# A nanobody against a DM2 domain-containing protein

On this DM2 domain-containing protein, the binder covers a surface of helices and loops, where nonpolar side chains lie among charged ones, and reaches the start of the chain.

Target sequence: MKPLPVSPALKKFVGAPEVSRPEAVKKIWDHIKSNNLQNPANKREIRCDDKLKSIFDGKETVGMMEIAELKACGILDKENSHI

Starting nanobody sequence: QVQLVESGGGLVQPGGSLRLSCAASGSISIYNSMGWYRQAPGKQRELVAHISGSGRTNYADSVKGRFTISRDNAKNTVYLQMNSLKPEDTAVYYCNEWAFRWDDEEGTLVEAYDSWGQGTQVTVSS

In silico complex, binder last:
Amino acid sequence: MKPLPVSPALKKFVGAPEVSRPEAVKKIWDHIKSNNLQNPANKREIRCDDKLKSIFDGKETVGMMEIAELKACGILDKENSHI
Amino acid sequence: QVQLVESGGGLVQPGGSLRLSCAASGSISIYNSMGWYRQAPGKQRELVAHISGSGRTNYADSVKGRFTISRDNAKNTVYLQMNSLKPEDTAVYYCNEWAFRWDDEEGTLVEAYDSWGQGTQVTVSS
């Protein structure tokens, strides 16, 4: 099954023109873990570094659910999100 | 692995209606969203409708007002009601489930799945 198209920001982060949703989520979580970006008091909250801000519209923090649903990767579960 | 089984496709005249169903079996996910995509010959697969685990829906502009997605969580089944069908709706329609598990003890995403059905043909022709 061919992967879904991804946003330009996510293409830059993963380094590929296409990526599956599981692969994108894995790459994001590998980055979070290797850079210790989780709030130690609440592991569901991620403190974005510059790379994550580029994916998540400049947000200072994102929740685990936002990452899992891949808002920047074309999951259309709300207002007119990009694919 | 989850198996997705689509049904309800077929041949219909313009202005007609069809209802697609997709049942998921064997899901182990705590969180999931489901959707319908379609692919016409020579075109990219495109999102038609999506419904989140919380019930939030989203539609492609080309189908708004004509198509309605709904789900039955007890049966792990998603439906697409397609009204006022046009020849441009002709495509293979694929069911999709995006699902994942979170481990609160480890603070990590354990598994994530992107599952697709085999597709059901919808043909709108006079």

All structures and binding effects here are computed from models, not measured. Numbering is sequential along each chain, not an antibody scheme. Each variant changes the binder in the best design so far and is compared with that design.

## W98→K

W98, in the CDR3 loop, lies against target R21, P22, V25 and A68 and hydrogen-bonds to the A68 backbone. With lysine, predicted binding is weaker. No reliable pose emerges; losing the broad ring and adding positive charge near R21 may both hurt.

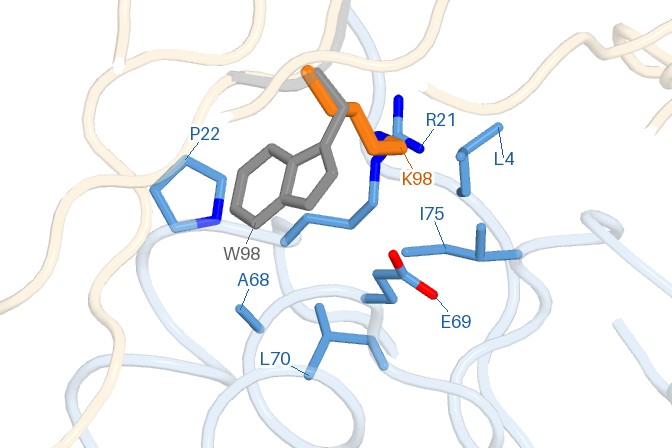
W98→K overlaid on the earlier pose near target R21, P22 and A68, with the old side chain gray, the new one orange and target residues blue. Each close-up shows one of several predicted models, with close polar atoms joined by dashes; only those that persist from model to model count as bonds in the text.

## F100→G

F100 in CDR3 covers target M64, M65 and A68. The change is computed to be unfavorable, and the binder's placement becomes uncertain. Glycine leaves no side chain for this nonpolar patch and may loosen the loop.

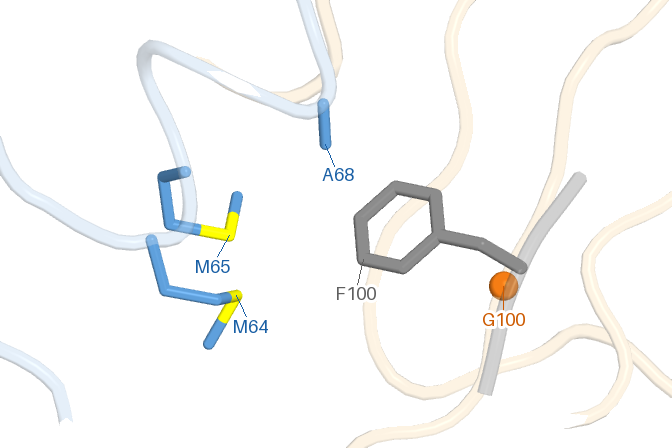
F100→G beside target M64, M65 and A68.

## D114→K

D114 in CDR3 contacts target R21 and P22, forming a salt bridge with the arginine. Computed binding goes down. The model finds no convincing pose, plausibly because attraction to R21 becomes repulsion.

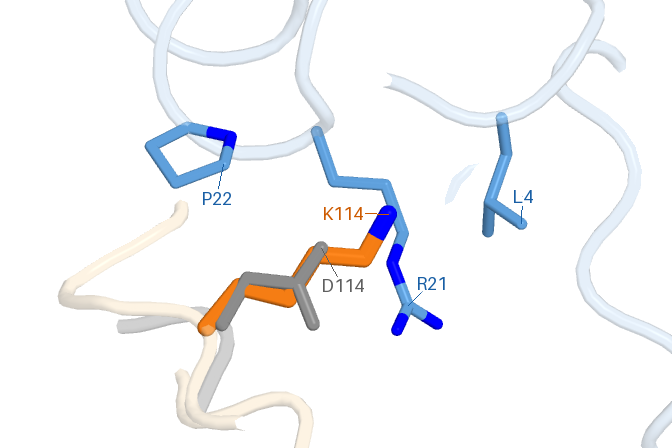
D114→K overlaid on the earlier pose near target R21 and P22.

## W102→Q + D104→A

In CDR3, W102 rests on target W29, R44 and M64, while D104 pairs with the charge of R44. This variant is inferior by the score and lacks a dependable pose. Losing the ring, the acid or both could be responsible.

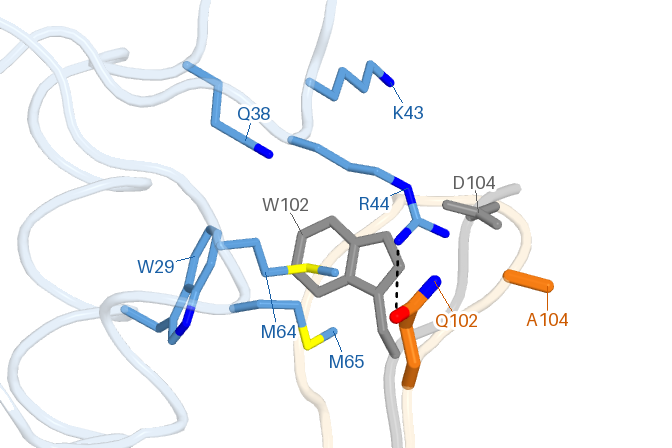
W102→Q + D104→A near target W29, R44 and M64.

## F100→V + L109→N

F100 covers target M64, M65 and A68, and L109, also in CDR3, touches target V25 and W29. Predicted binding is much stronger, and both changes are carried forward.

The binder shifts: V100 touches A68, and N109 has no lasting contact. Binder Y31 gains target A68 and E69, W98 trades packing on target A68 for L70, and W102 and D104 lose their contacts with target R44. The new seating may explain the gain, but neither change can be credited alone.

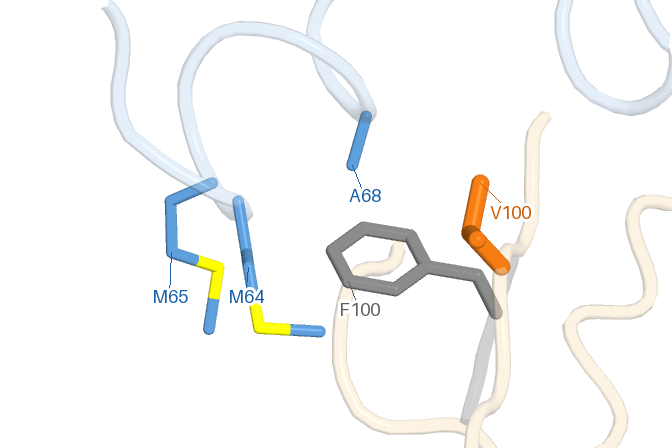
F100→V beside target M64, M65 and A68.

## Y31→R

Y31 in CDR1 now spans target M65, A68 and E69. Arginine is predicted to be very harmful. It holds no steady contact, even with acidic E69, suggesting that this site rewards ring packing more than complementary charge.

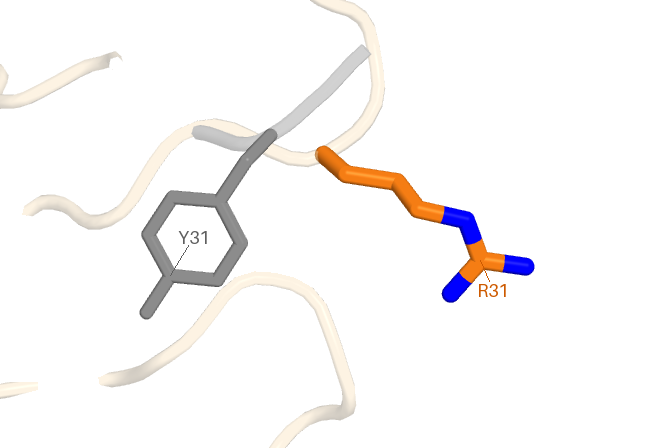
Y31→R with the old binder overlaid on the new pose, and no target residue close enough to draw.

## V110→Y

V110 in CDR3 sits against target W29. Computed binding goes down with tyrosine. The ring adds target V25 and K26, and the loop gains backbone hydrogen bonds, but binder Y31 loses target A68 and E69. Bulk here may disturb packing elsewhere.

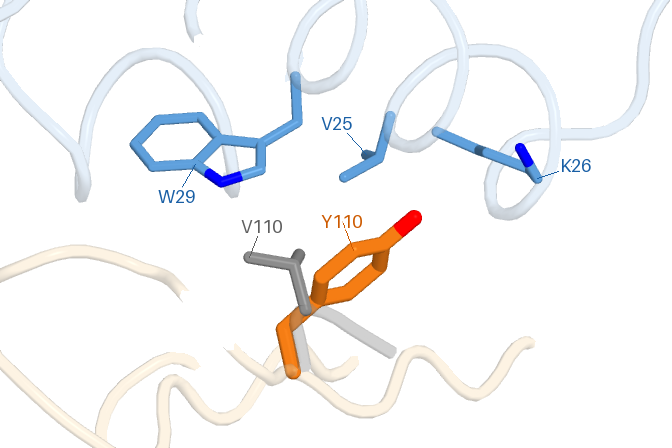
V110→Y beside target V25, K26 and W29.

## E106→Y

E106 in CDR3 lies along target K43 and forms a salt bridge with it. The change is predicted to be harmless but no improvement, so glutamate stays. Tyrosine still touches K43 and makes a backbone hydrogen bond to target Q38, while binder E105 loses one. The salt bridge appears replaceable.

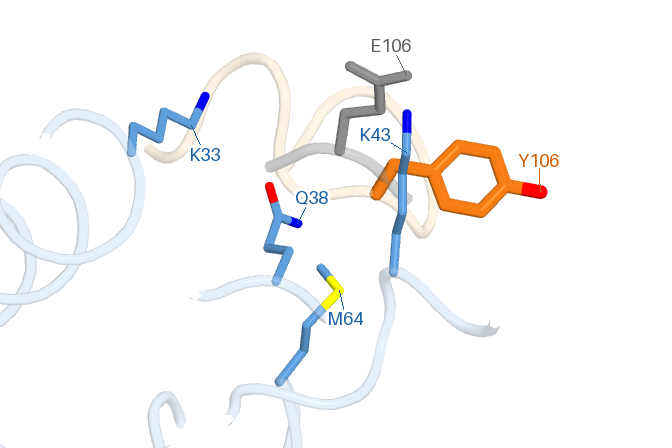
E106→Y near target Q38 and K43.

## I30→F + D114→Y

I30 in CDR1 only grazes target M65; D114 bridges to target R21 and touches P22. Predicted binding is about the same, and the pair is not kept.

F30 makes no stable contact, while Y114 meets target R21, P22 and E79. The pose moves, adding a hydrogen bond from binder Y31 to target E69 but costing framework contacts with target M1, K2 and L4. Gains and losses may cancel.

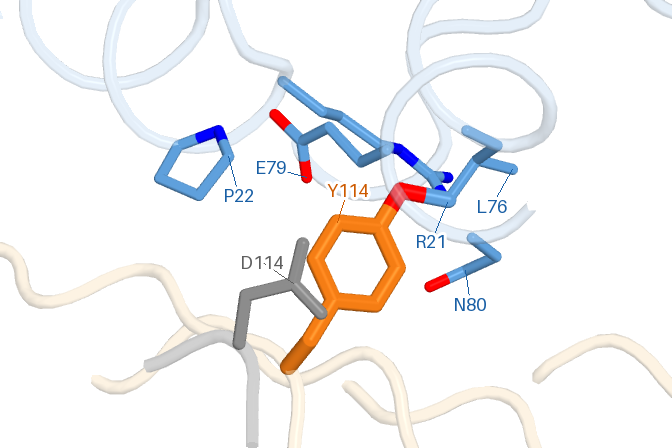
D114→Y near target R21, P22 and E79.

## Y31→V

Y31 contacts target M65, A68 and E69. Valine is computed to be unfavorable. It keeps M65 and A68 but misses E69, so it probably supplies only part of the surface that tyrosine offers.

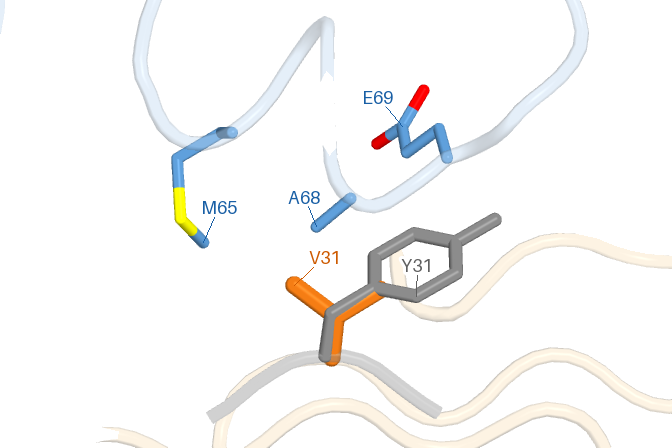
Y31→V beside target M65, A68 and E69.

## I30→S

I30 makes only glancing contact with target M65. Serine is predicted to be helpful and joins the best design so far. It too just brushes M65, so the contacts do not explain the gain.

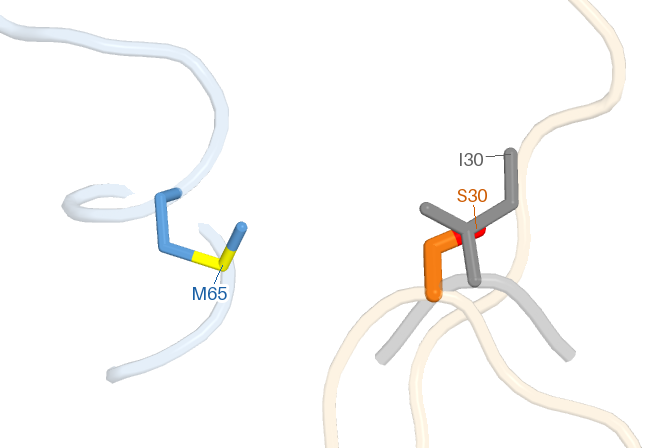
I30→S near target M65.

## N96→G + A112→L

In CDR3, N96 hydrogen-bonds to target R21, and A112 sits against target P22 and V25. Computed binding goes down sharply, with no trustworthy pose. The lost hydrogen bond, a looser backbone or crowding by leucine could each contribute.

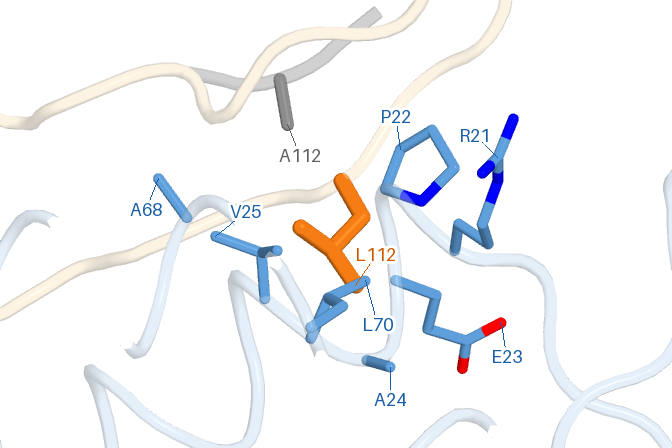
A112→L overlaid on the earlier pose near target P22 and V25.

## A112→I

The methyl group of A112 meets target P22 and V25. This variant is far inferior by the score. Isoleucine keeps both contacts and adds target K26, yet its branched bulk probably fits poorly where the loop lies close to the helix.

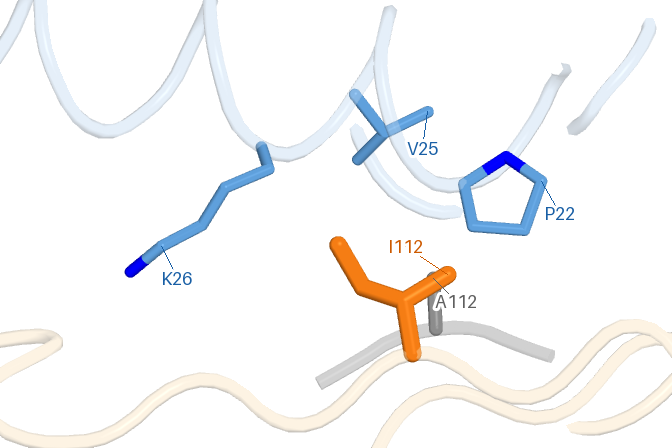
A112→I beside target P22, V25 and K26.

## Y31→K + A112→V

Y31 rests on target M65, A68 and E69, and A112 on target P22 and V25. Predicted binding is much weaker, and the pose is unresolved. Both changes resemble earlier unfavorable ones, a positive charge at 31 and branching at 112, but their effects cannot be separated.

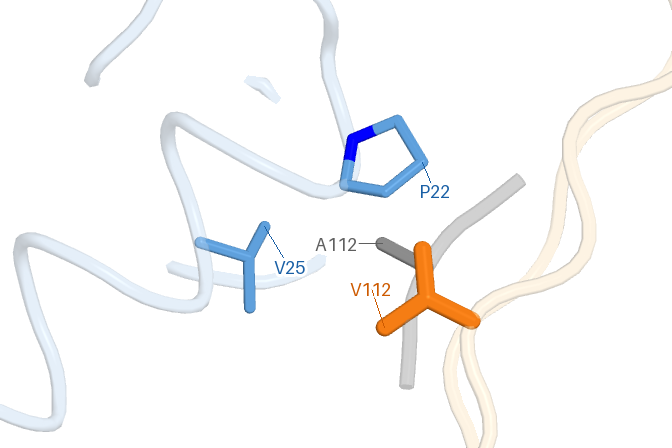
A112→V beside target P22 and V25.

## W98→Y

W98 now contacts target R21, P22, V25 and L70 and hydrogen-bonds to the A68 backbone. Tyrosine is predicted to be harmful. It keeps that bond and touches R21, P22 and A68, but loses V25 and L70. The binder also shifts, giving up framework contacts with target M1, K2 and L4. Tryptophan's larger ring seems to fill this site better.

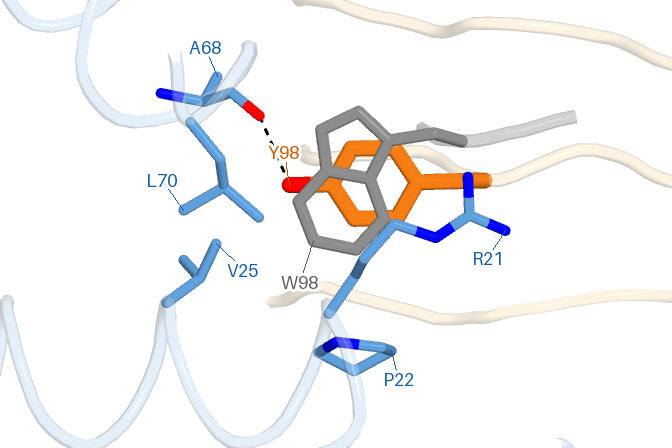
W98→Y among target R21, P22, V25, A68 and L70.

## Y31→R, with S30 present

Y31 still covers target M65, A68 and E69, now with serine as its neighbor. The change is computed to be strongly unfavorable. Arginine again finds no lasting partner, and a new hydrogen bond from binder Y37 to target R21 apparently cannot make up for the missing ring.

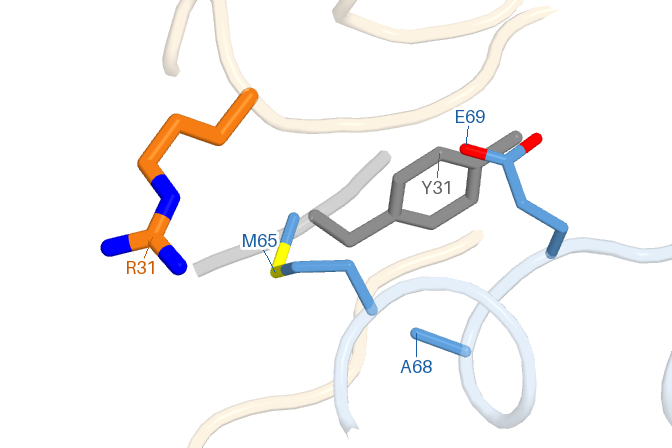
Y31→R near target M65, A68 and E69.

## Y59→T + E105→D

Y59 in CDR2 has no persistent target contact. E105 in CDR3 lies on target R44, forms a salt bridge with it and makes a backbone hydrogen bond to target Q38. Computed binding hardly moves, and neither change is kept. T59 remains unengaged, while D105 loses the Q38 bond but preserves the R44 contacts, suggesting that either acid can serve.

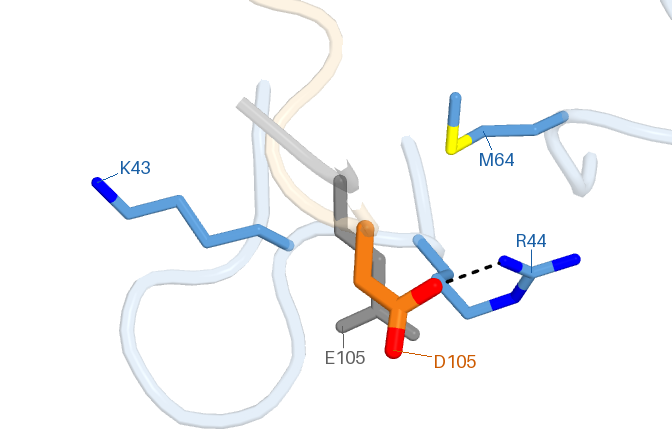
E105→D near target K43, R44 and M64.

## G107→F

G107 in CDR3 only skims target W29, K33, Q38 and M64. With phenylalanine, predicted binding is stronger, and the change is kept.

F107 settles against target W29, K43, R44 and M64, and its backbone hydrogen-bonds to K33. The ring probably fills vacant space lined by nonpolar groups and the hydrocarbon stems of the basic residues. That seems to outweigh lost packing of binder W102 on target A68 and binder E105 on target R44.

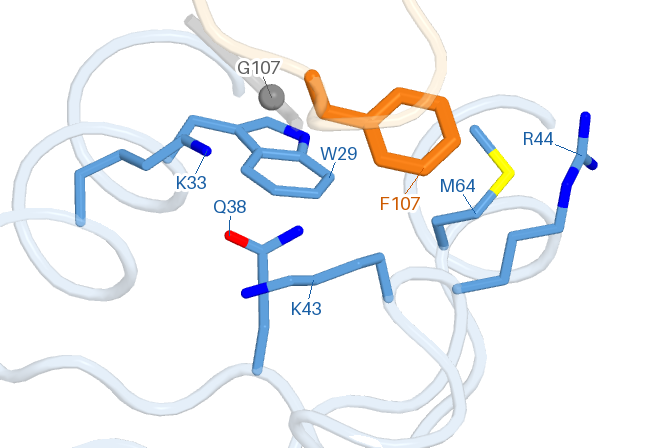
G107→F among target W29, K43, R44 and M64.

## The final design

The best design overall carries I30→S + F100→V + G107→F + L109→N. Its predicted binding is much stronger than at the start, and its interface is modelled with confidence.

Final sequence: QVQLVESGGGLVQPGGSLRLSCAASGSISSYNSMGWYRQAPGKQRELVAHISGSGRTNYADSVKGRFTISRDNAKNTVYLQMNSLKPEDTAVYYCNEWAVRWDDEEFTNVEAYDSWGQGTQVTVSS

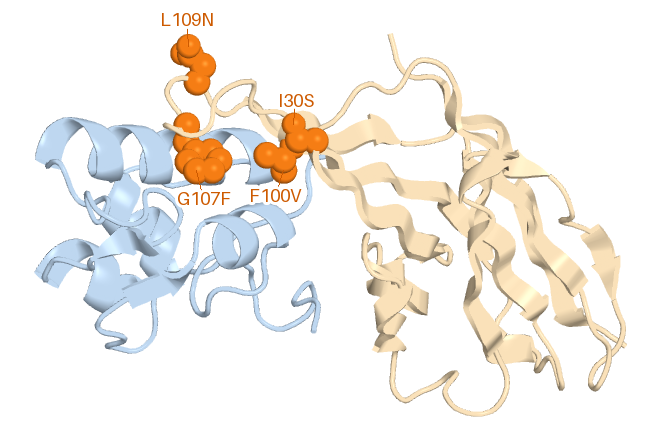
The final complex, with the target pale blue, the binder pale orange and side chains that differ from the start as orange spheres.

## What this target wants

The predictions favor aromatic side chains at particular binder positions: tryptophan at 98 against target R21, P22, V25 and L70, tyrosine at 31 across target M65, A68 and E69, and phenylalanine at 107 among target W29, K43, R44 and M64. Elsewhere they favor compact residues: alanine at 112, valine at 110, serine at 30, and valine at 100 together with asparagine at 109.

Binder W102 covers target M64 and M65, and N96 hydrogen-bonds to target R21, though neither was changed alone. Framework residues Y37, R45, Y94 and W116 hold the start of the target chain. Acids at binder positions 105, 106 and 114 complement target R44, K43 and R21, but tyrosine is tolerated at 106 and, alongside I30→F, at 114.

The predictions argue against positive charge at 31, 98 or 114, glycine at 100, and extra bulk at 110 or 112. A larger side chain appears useful where it fills open space without displacing the rest of the interface.